Side-chain swaps in a minibinder against a nuclear transport factor 2 family protein

The target is a nuclear transport factor 2 family protein from Actinomycetes.

Target sequence: MTNHESVSLDAAESRFQDALRRNDLEELDGLLHENVRFVGPDGMTIDKATDLAAHRSGSLVFAEVFELQREVQVFDSVGVTRATLRLVGEAGGERLDADLAYTRTWQKLHDTWTIVAAHGSVVPRREQRHPS

Starting minibinder: SEEEERLREQARKALKRAREKKRKFREKKRRGEPVDKEELLGALFMLVITAEGLVELAGKGDPEARRILERAKETISEATREVRQ

The two are predicted to dock like this:
């Protein structure tokens, strides 16, 4: 029997990533709990209003948001998604790219998944091997 | 407004943190000590996010938002070059 909750959470994660790529404020607003807190790679916390304001500017456009891997876990009405994303953007006239590992905690209410917490960390890229 | 002040506060904090991480990164580099590129990049991403949150306010003429954006651009440019060196 297919785990419908796991598939549904998997689709919710994809919707969120697509909304980030598109700067879709309405979709982002609907997928984020009003009291969500995002802990960034430096340990600083931002809230929903800050995140939406960054996307509202239209300047926070990543040239590339590429998923390297994903894990999805469902615990009844609580879900956890983990993804490693390769982000490429421009800031301060410089190309800025990094791989970020994200963990998102989701809550299912009334058949809808919303993000209640998230944390991202910058991770090292895989070392290239010598040809031999 | 309260939201606007919170946006300025968060960006101010991110700017201060990024500048501190940049300074420590440079000091360790000069001493030949191991550097943490991921730590500095992490602070830069947070600065980018919070600075982007001020773009609309700066466009309306808010002087602090303008100053933070200017300082953020300088910090990001300098730190990005440090990471690449």
């Amino acid at each position: 029997m297919t785990n419908h909750e796991s598939v549904s959470l998997d689709a919710a994660e994809s919707r969120f990533q697509d909304a980030l790529r598109r700067n879709d404020l309405e979709e982002l607003d609907g997928l984020l709990h009003e009291n969500v807190r995002f802990v960034g790679p430096d340990g600083m916390t931002i809230d929903k209003a800050t995140d939406l304001a960054a996307h509202r500017s239209g300047s926070l456009v990543f040239a590339e948001v590429f998923e390297l891997q994903r894990e999805v876990q469902v615990f009844d009405s609580v879900g956890v998604t983990r993804a490693t994303l390769r982000l490429v953007g421009e800031a301060g006239g410089e190309r800025l790219d990094a791989d970020l590992a994200y963990t998102r905690t989701w809550q299912k209410l009334h058949d809808t998944w919303t993000i209640v917490a998230a944390h991202g960390s910058v991770v090292p890229r895989r070392e290239q091997r010598h040809p031999s | 407004s309260e939201e606007e002040e919170r946006l300025r506060e968060q960006a101010r904090k991110a700017l201060k943190r990024a500048r501190e991480k940049k300074r420590k990164f440079r000091e360790k580099k000069r001493r030949g000590e191991p550097v943490d590129k991921e730590e500095l990049l992490g602070a830069l991403f947070m600065l980018v996010i919070t600075a982007e949150g001020l773009v609309e306010l700066a466009g309306k003429g808010d002087p602090e938002a303008r100053r933070i954006l200017e300082r953020a651009k300088e910090t990001i440019s300098e730190a990005t070059r440090e990471v690449r060196q």

All structures and effects on binding described here are computed predictions, not measurements.

1. The first design is Glu38Asp + Met46Asn, in the binder's second helix. Glu38 rests on target Val122, Val123 and Pro124, and Met46 on target Gly40 to Asp42, Met44 and Ile46. When the pair is introduced, predicted binding weakens. Asp38 reaches only Val122, and Asn46 trades its packing for a hydrogen bond to Asp42. Either loss could be responsible, and the starting sequence remains the template for further swaps.

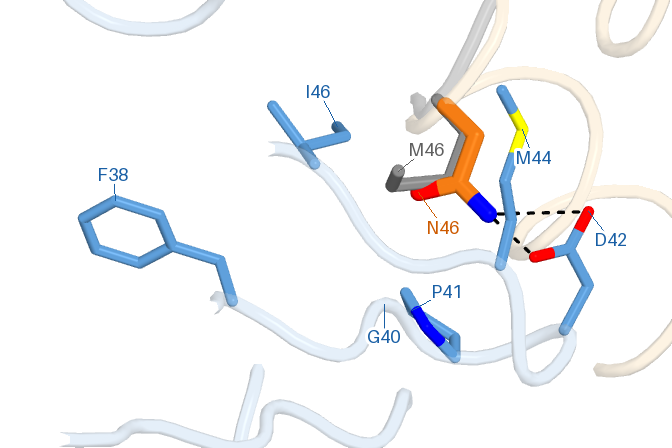
Met46Asn near target Pro41, Asp42 and Met44, with the old side chain gray, the new one orange and target residues blue. In every panel, a dashed line is a polar contact in that particular model; some don't hold up in repeat predictions, and the text doesn't count them.

2. Ile49Phe replaces a second-helix residue that only grazes target Ile46 and Ala54. The swap is predicted to enhance affinity and enters the template. Phe49 lies against both residues, as well as target Asp51 and Leu60, so the larger ring probably fills space that isoleucine leaves open.

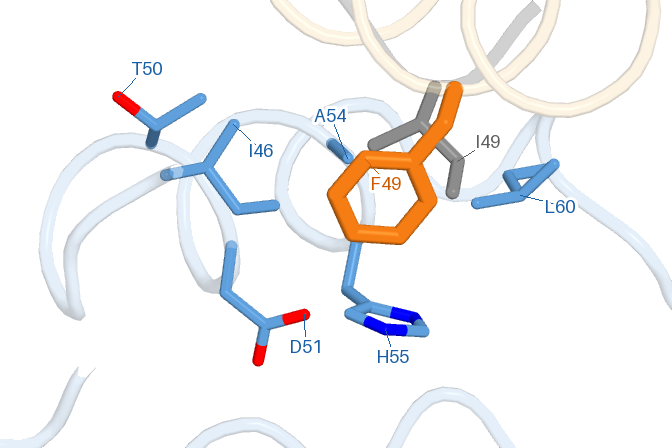
Ile49Phe with target Ile46, Asp51, Ala54 and Leu60.

3. Met46Phe alters the methionine lying over target Gly40 to Asp42 and Met44. In the prediction, this design falls far behind the template. The ring touches Ile46 but leaves Asp42, which gains a salt bridge with binder Lys21 and an unfavorable neighbor in binder Glu39. That repulsion may contribute, but hardly explains so large a drop.

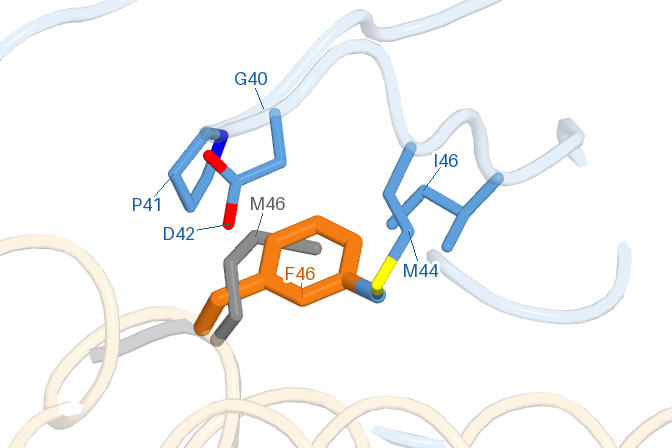
Met46Phe with target Gly40 to Asp42, Met44 and Ile46.

4. Ala43Ser + Val48Arg changes two lightly engaged second-helix residues: Ala43 brushes target Asp42, and Val48 target Leu60, Ala91 and Leu96. Modelled recognition of the target improves, and both swaps are kept. Ser43 still makes little contact, while Arg48 packs against Gly89 and Ala91 and hydrogen-bonds to the backbone of Val61 and Glu90. Arginine's reach is a plausible cause, though neither swap is tested alone.

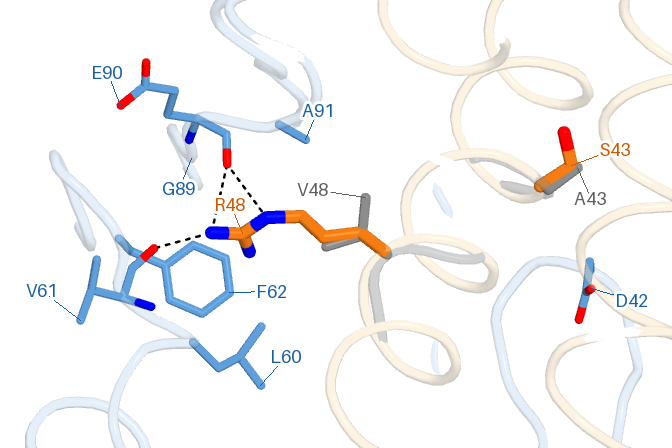
Ala43Ser + Val48Arg with target Asp42, Val61, Glu90 and Ala91.

5. In Lys13Gln + Phe49Arg, the first-helix lysine touches target Met44, and the phenylalanine covers target Ile46, Asp51 and Ala54. The variant is expected to bind more weakly than the template. Gln13 retains Met44, while Arg49 keeps Ile46, forms a salt bridge with Asp51 and loses Ala54. The charge pair may be a poor substitute for the ring, although Gln13 could share the blame.

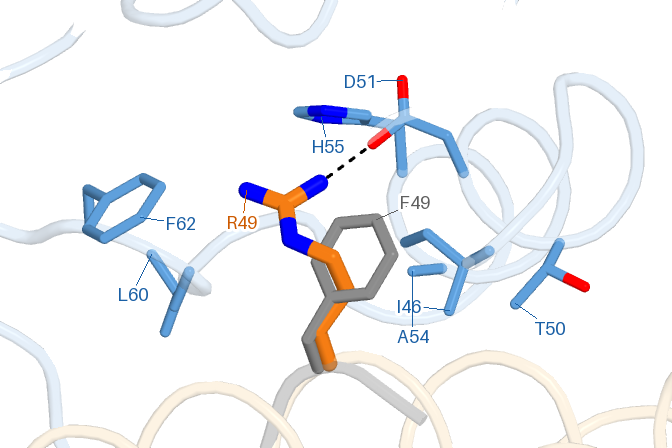
Phe49Arg with target Ile46, Asp51 and Ala54.

6. Gln10Asp changes a first-helix residue that hydrogen-bonds to the backbone of target Thr45 and touches target Thr50. With this swap, computed binding is weakened. Asp10 bonds to that threonine at position 50 instead and touches Met44, but sits near target Asp47, where like charges probably repel.

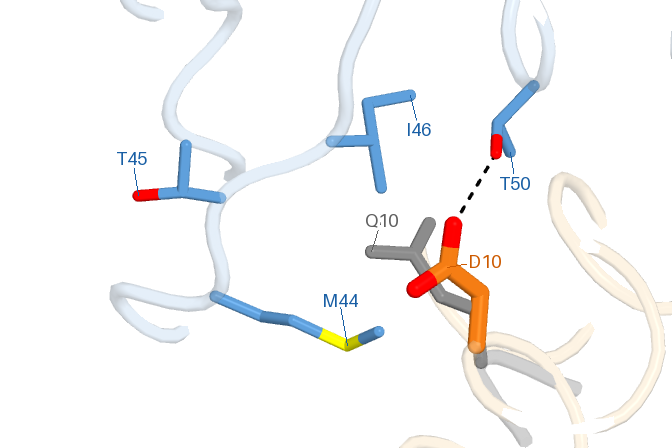
Gln10Asp with target Met44, Thr45 and Thr50.

7. Glu52Ala shortens a second-helix side chain that touches target Ala54 and hydrogen-bonds to target Ser57 and Ser59. The change is predicted to reduce affinity. Ala52 keeps Ala54 and a backbone bond to Ser57 but loses Ser59, suggesting that the serine needs a polar partner.

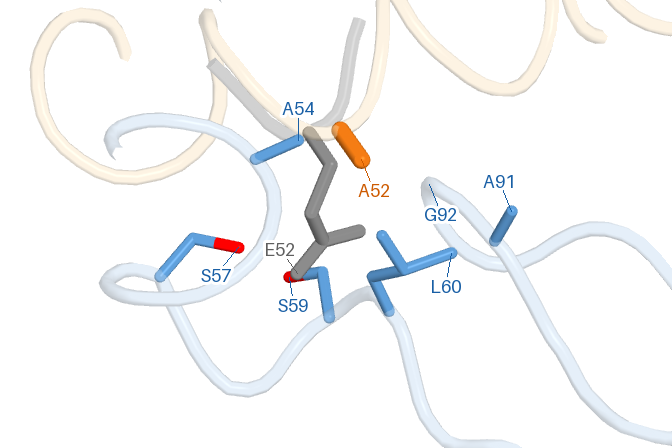
Glu52Ala with target Ala54, Ser57 and Ser59.

8. Ala14Val + Arg71Glu combines a first-helix position touching target Met44 with a third-helix position that has no stable target contact. The design outperforms the template in the prediction and replaces it. Val14 still meets Met44, and Glu71 stays off the interface. A snugger nonpolar fit or the altered charge might help, but the contacts do not settle which.

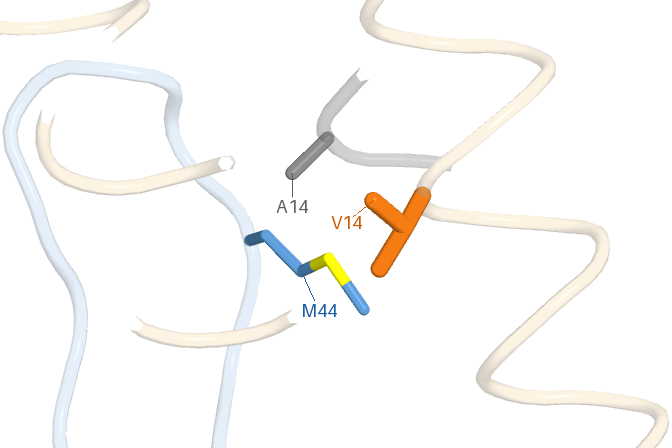
Ala14Val with target Met44.

9. Met46Phe is now tried in the updated template, where the methionine touches only target Pro41. Predicted recognition improves, and the swap is retained. Phe46 bridges Pro41 to the nonpolar target residues Leu96 and Leu100. Binder Arg17 and Ser43 gain hydrogen bonds to the backbone of target Gly43 and Pro41, respectively, and binder Glu39 meets target Val122. The contrast with design 3 suggests that the intervening swaps let the ring settle in a different place.

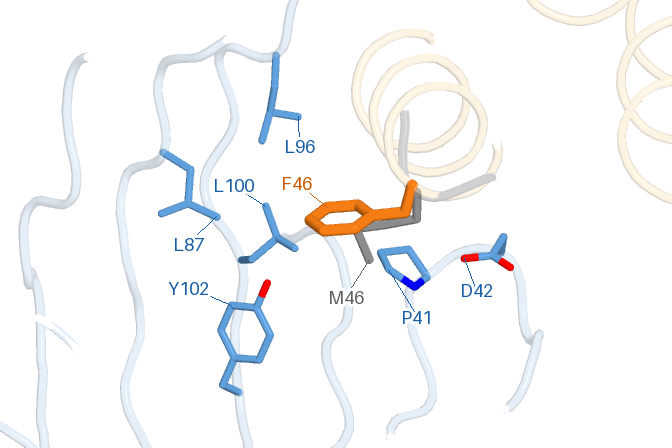
Met46Phe with target Pro41, Leu96 and Leu100.

10. Phe45Met replaces a second-helix ring nestled among target Phe62, Gly89 to Ala91 and Glu94 to Leu96. The variant is expected to bind far more weakly than the template. Met45 reaches only Leu87 and Leu96, and the binder shifts, losing the Arg17, Ser43 and Glu39 contacts just gained. A flexible chain apparently cannot replace the broad, flat ring.

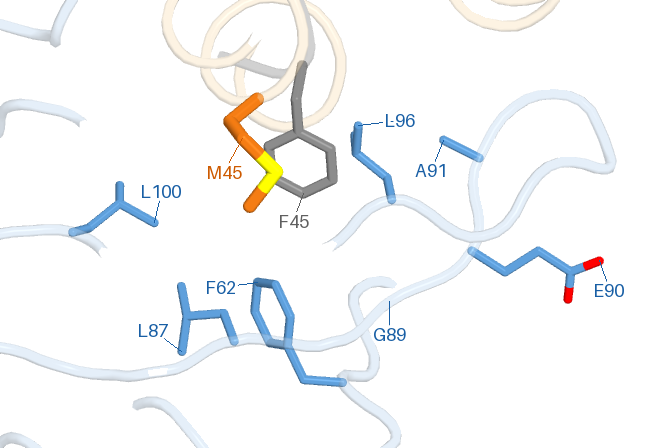
Phe45Met with target Phe62, Leu87, Ala91 and Leu96.

11. Arg84Tyr alters a third-helix residue that hydrogen-bonds to the backbone of target Arg95. Once it is introduced, modelled binding weakens sharply. Tyr84 finds no lasting contact, and the binder again moves. The arginine may act as a tether at the edge of the interface.

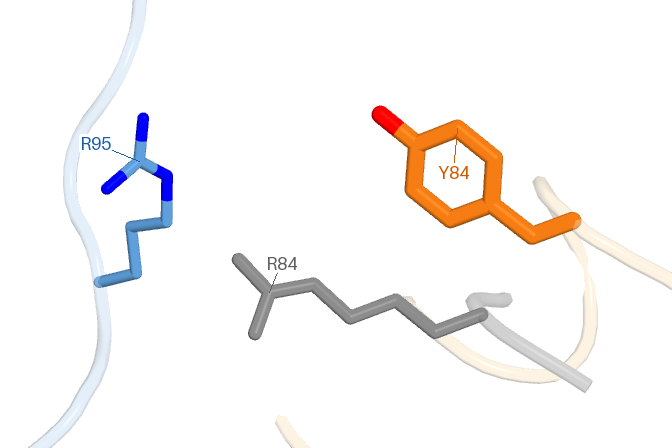
Arg84Tyr with target Arg95.

12. Arg17Gln changes a first-helix residue that hydrogen-bonds to the backbone of target Asp42 and Gly43 and lies against target Met44. The swap is predicted to be roughly neutral for affinity and is not adopted. Gln17 keeps only Met44, so those hydrogen bonds seem dispensable.

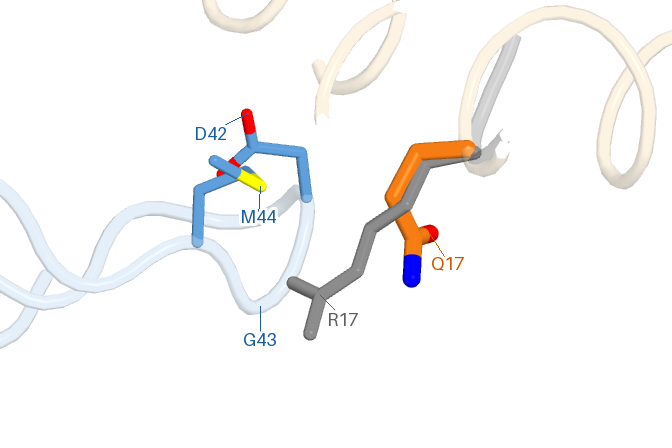
Arg17Gln with target Asp42, Gly43 and Met44.

13. Glu39Met replaces the second-helix glutamate resting on target Val122. The design underperforms the template by a wide computed margin. Met39 lies against target Pro41 and Asp42 in a shifted complex, where binder Arg17 and Ser43 lose their bonds to Gly43 and Pro41. The nonpolar side chain may favor a competing placement; the lost valine contact alone explains little.

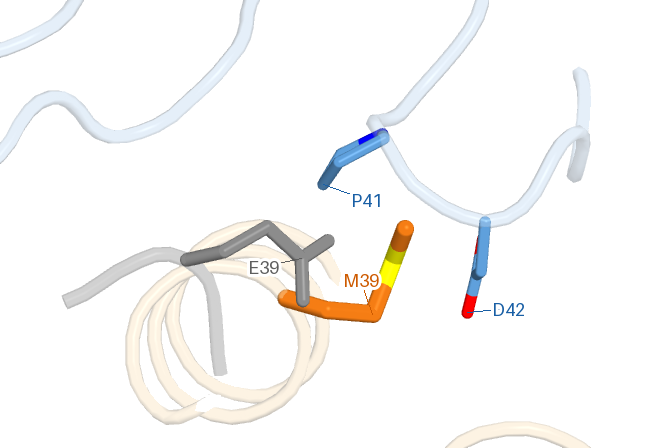
Glu39Met with target Pro41 and Asp42, the old binder laid onto the new pose.

14. In Phe49Met + Glu52Leu, the original ring contacts target Ile46, Asp51, Ala54, His55 and Leu60, and the glutamate hydrogen-bonds to target Ser59. Predicted recognition is much poorer than in the template. The binder shifts, Met49 misses His55, and Leu52 touches Ala54, Ser59 and Leu60 without the hydrogen bond. Both losses fit the earlier results at these positions, but their shares cannot be separated.

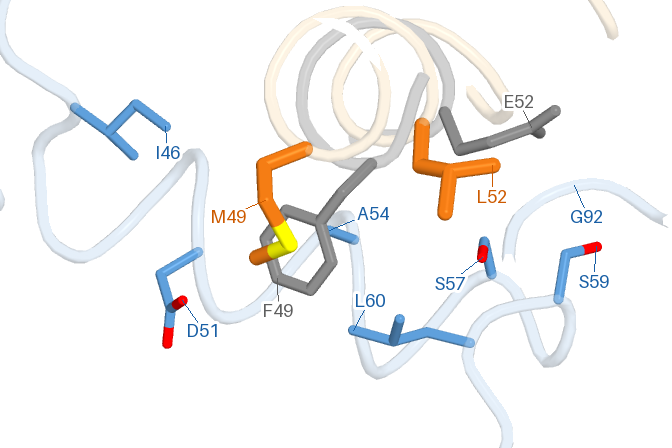
Phe49Met + Glu52Leu with target Ile46, Ala54, Ser59 and Leu60.

15. Glu38Gln + Leu57His alters both ends of the second helix: Glu38 skims target Val122 to Arg125, and Leu57 packs against target Ala49, Thr50 and Ala53. The variant is expected to bind less tightly. Gln38 gains a hydrogen bond to the backbone of target Asp97, while His57 barely reaches the alanines. Lost nonpolar packing on this target helix is a plausible cause, though it is not isolated.

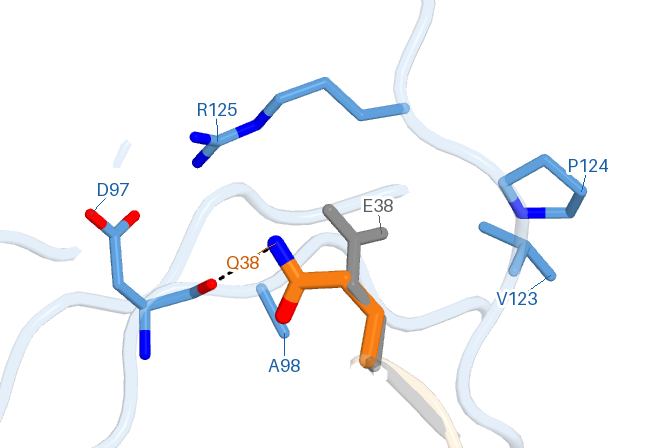
Glu38Gln with target Asp97 and Val123 to Arg125.

16. Phe45Leu returns to the ring held between target Phe62, Gly89 to Ala91 and Glu94 to Leu96. With leucine in its place, computed binding is greatly weakened. Leu45 retains only Phe62 and Leu96, and the binder moves. As with methionine, nonpolar character seems insufficient without the ring's size and shape.

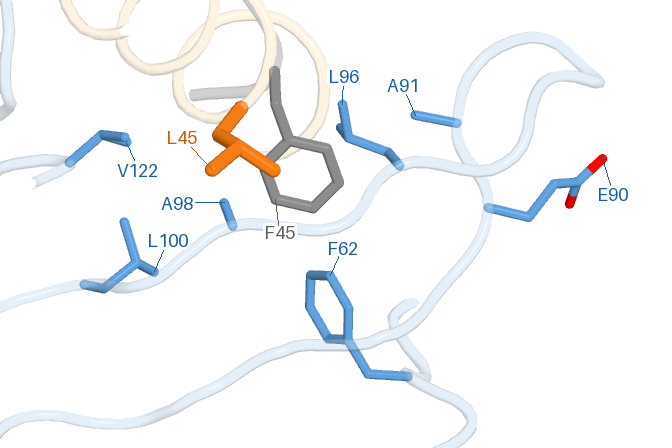
Phe45Leu with target Phe62, Glu90, Ala91 and Leu96.

17. Glu38Asp, alone this time, shortens the side chain skimming target Val122 to Arg125. Predicted affinity is essentially unchanged, and the template stands. Asp38 only brushes Val122, consistent with a peripheral position. This hints that Met46Asn caused the loss in design 1, although the template there was different.

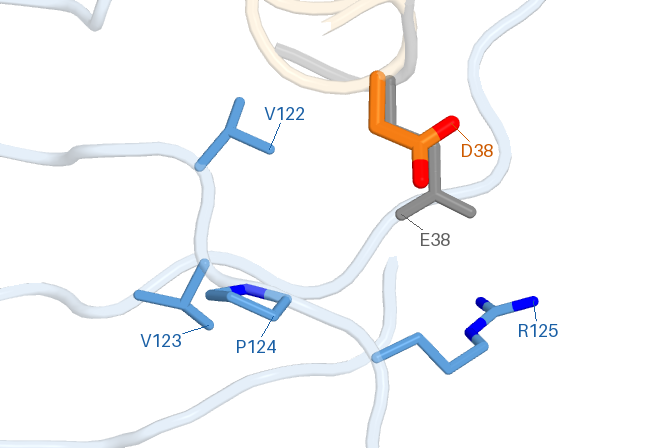
Glu38Asp with target Val122 to Arg125.

18. Phe46Ser + Thr50Ser shrinks two second-helix residues: the ring touching target Pro41, Leu96 and Leu100, and the threonine touching target Met44 and Ile46. The design about matches the template in the prediction and is not carried forward. Ser50 makes little contact, but Ser46 keeps Pro41 and hydrogen-bonds to target Asp42, which also gains a salt bridge with binder Arg17. These polar contacts may offset the lost packing.

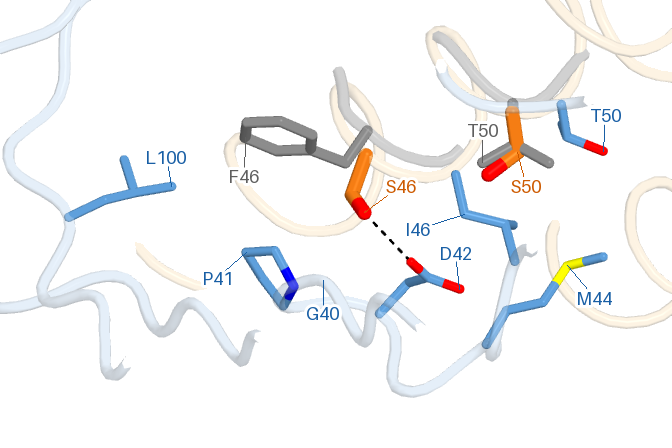
Phe46Ser + Thr50Ser with target Pro41, Asp42, Met44, Ile46 and Leu100.

The best design overall is design 9, carrying Ala14Val + Ala43Ser + Met46Phe + Val48Arg + Ile49Phe + Arg71Glu. It is predicted to bind far better than the starting minibinder, with a confidently modelled interface.

Final sequence: SEEEERLREQARKVLKRAREKKRKFREKKRRGEPVDKEELLGSLFFLRFTAEGLVELAGKGDPEARRILEEAKETISEATREVRQ

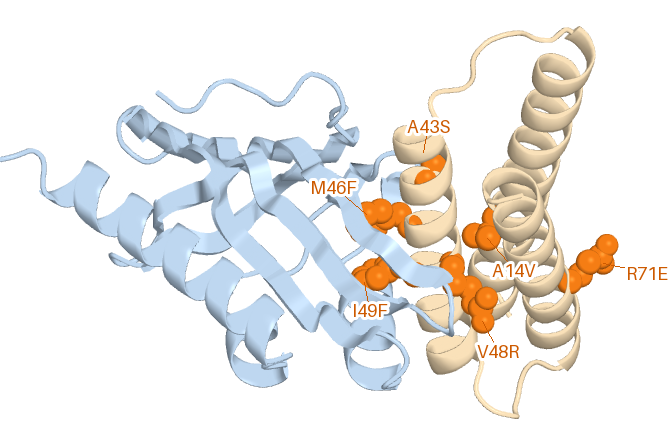
The whole final complex, with the target pale blue, the binder pale orange and side chains that differ from the start as orange spheres.

The predictions favor a binder whose second helix presents aromatic rings at position 45, against target Phe62, Ala91 and Leu96, and at position 49, against target Ile46, Ala54 and Leu60. Around them, they favor Glu52 as a hydrogen-bond partner for target Ser59, Arg84 reaching the backbone of target Arg95, and Glu39 beside target Val122. Evidence from paired swaps alone supports nonpolar Val14 and Leu57, and the long, charged Arg48, which in the final model forms a salt bridge with target Glu94.

Phenylalanine at binder position 46 helps only in the later template, where it reaches target Leu96 and Leu100, and serine does about as well there when paired with Ser50. Binder positions 17 and 38 tolerate glutamine and aspartate, respectively. The predictions argue against giving up the rings at 45 and 49, putting nonpolar side chains at 39 or 52, replacing Arg84 with tyrosine, and placing an acid at position 10 near target Asp47.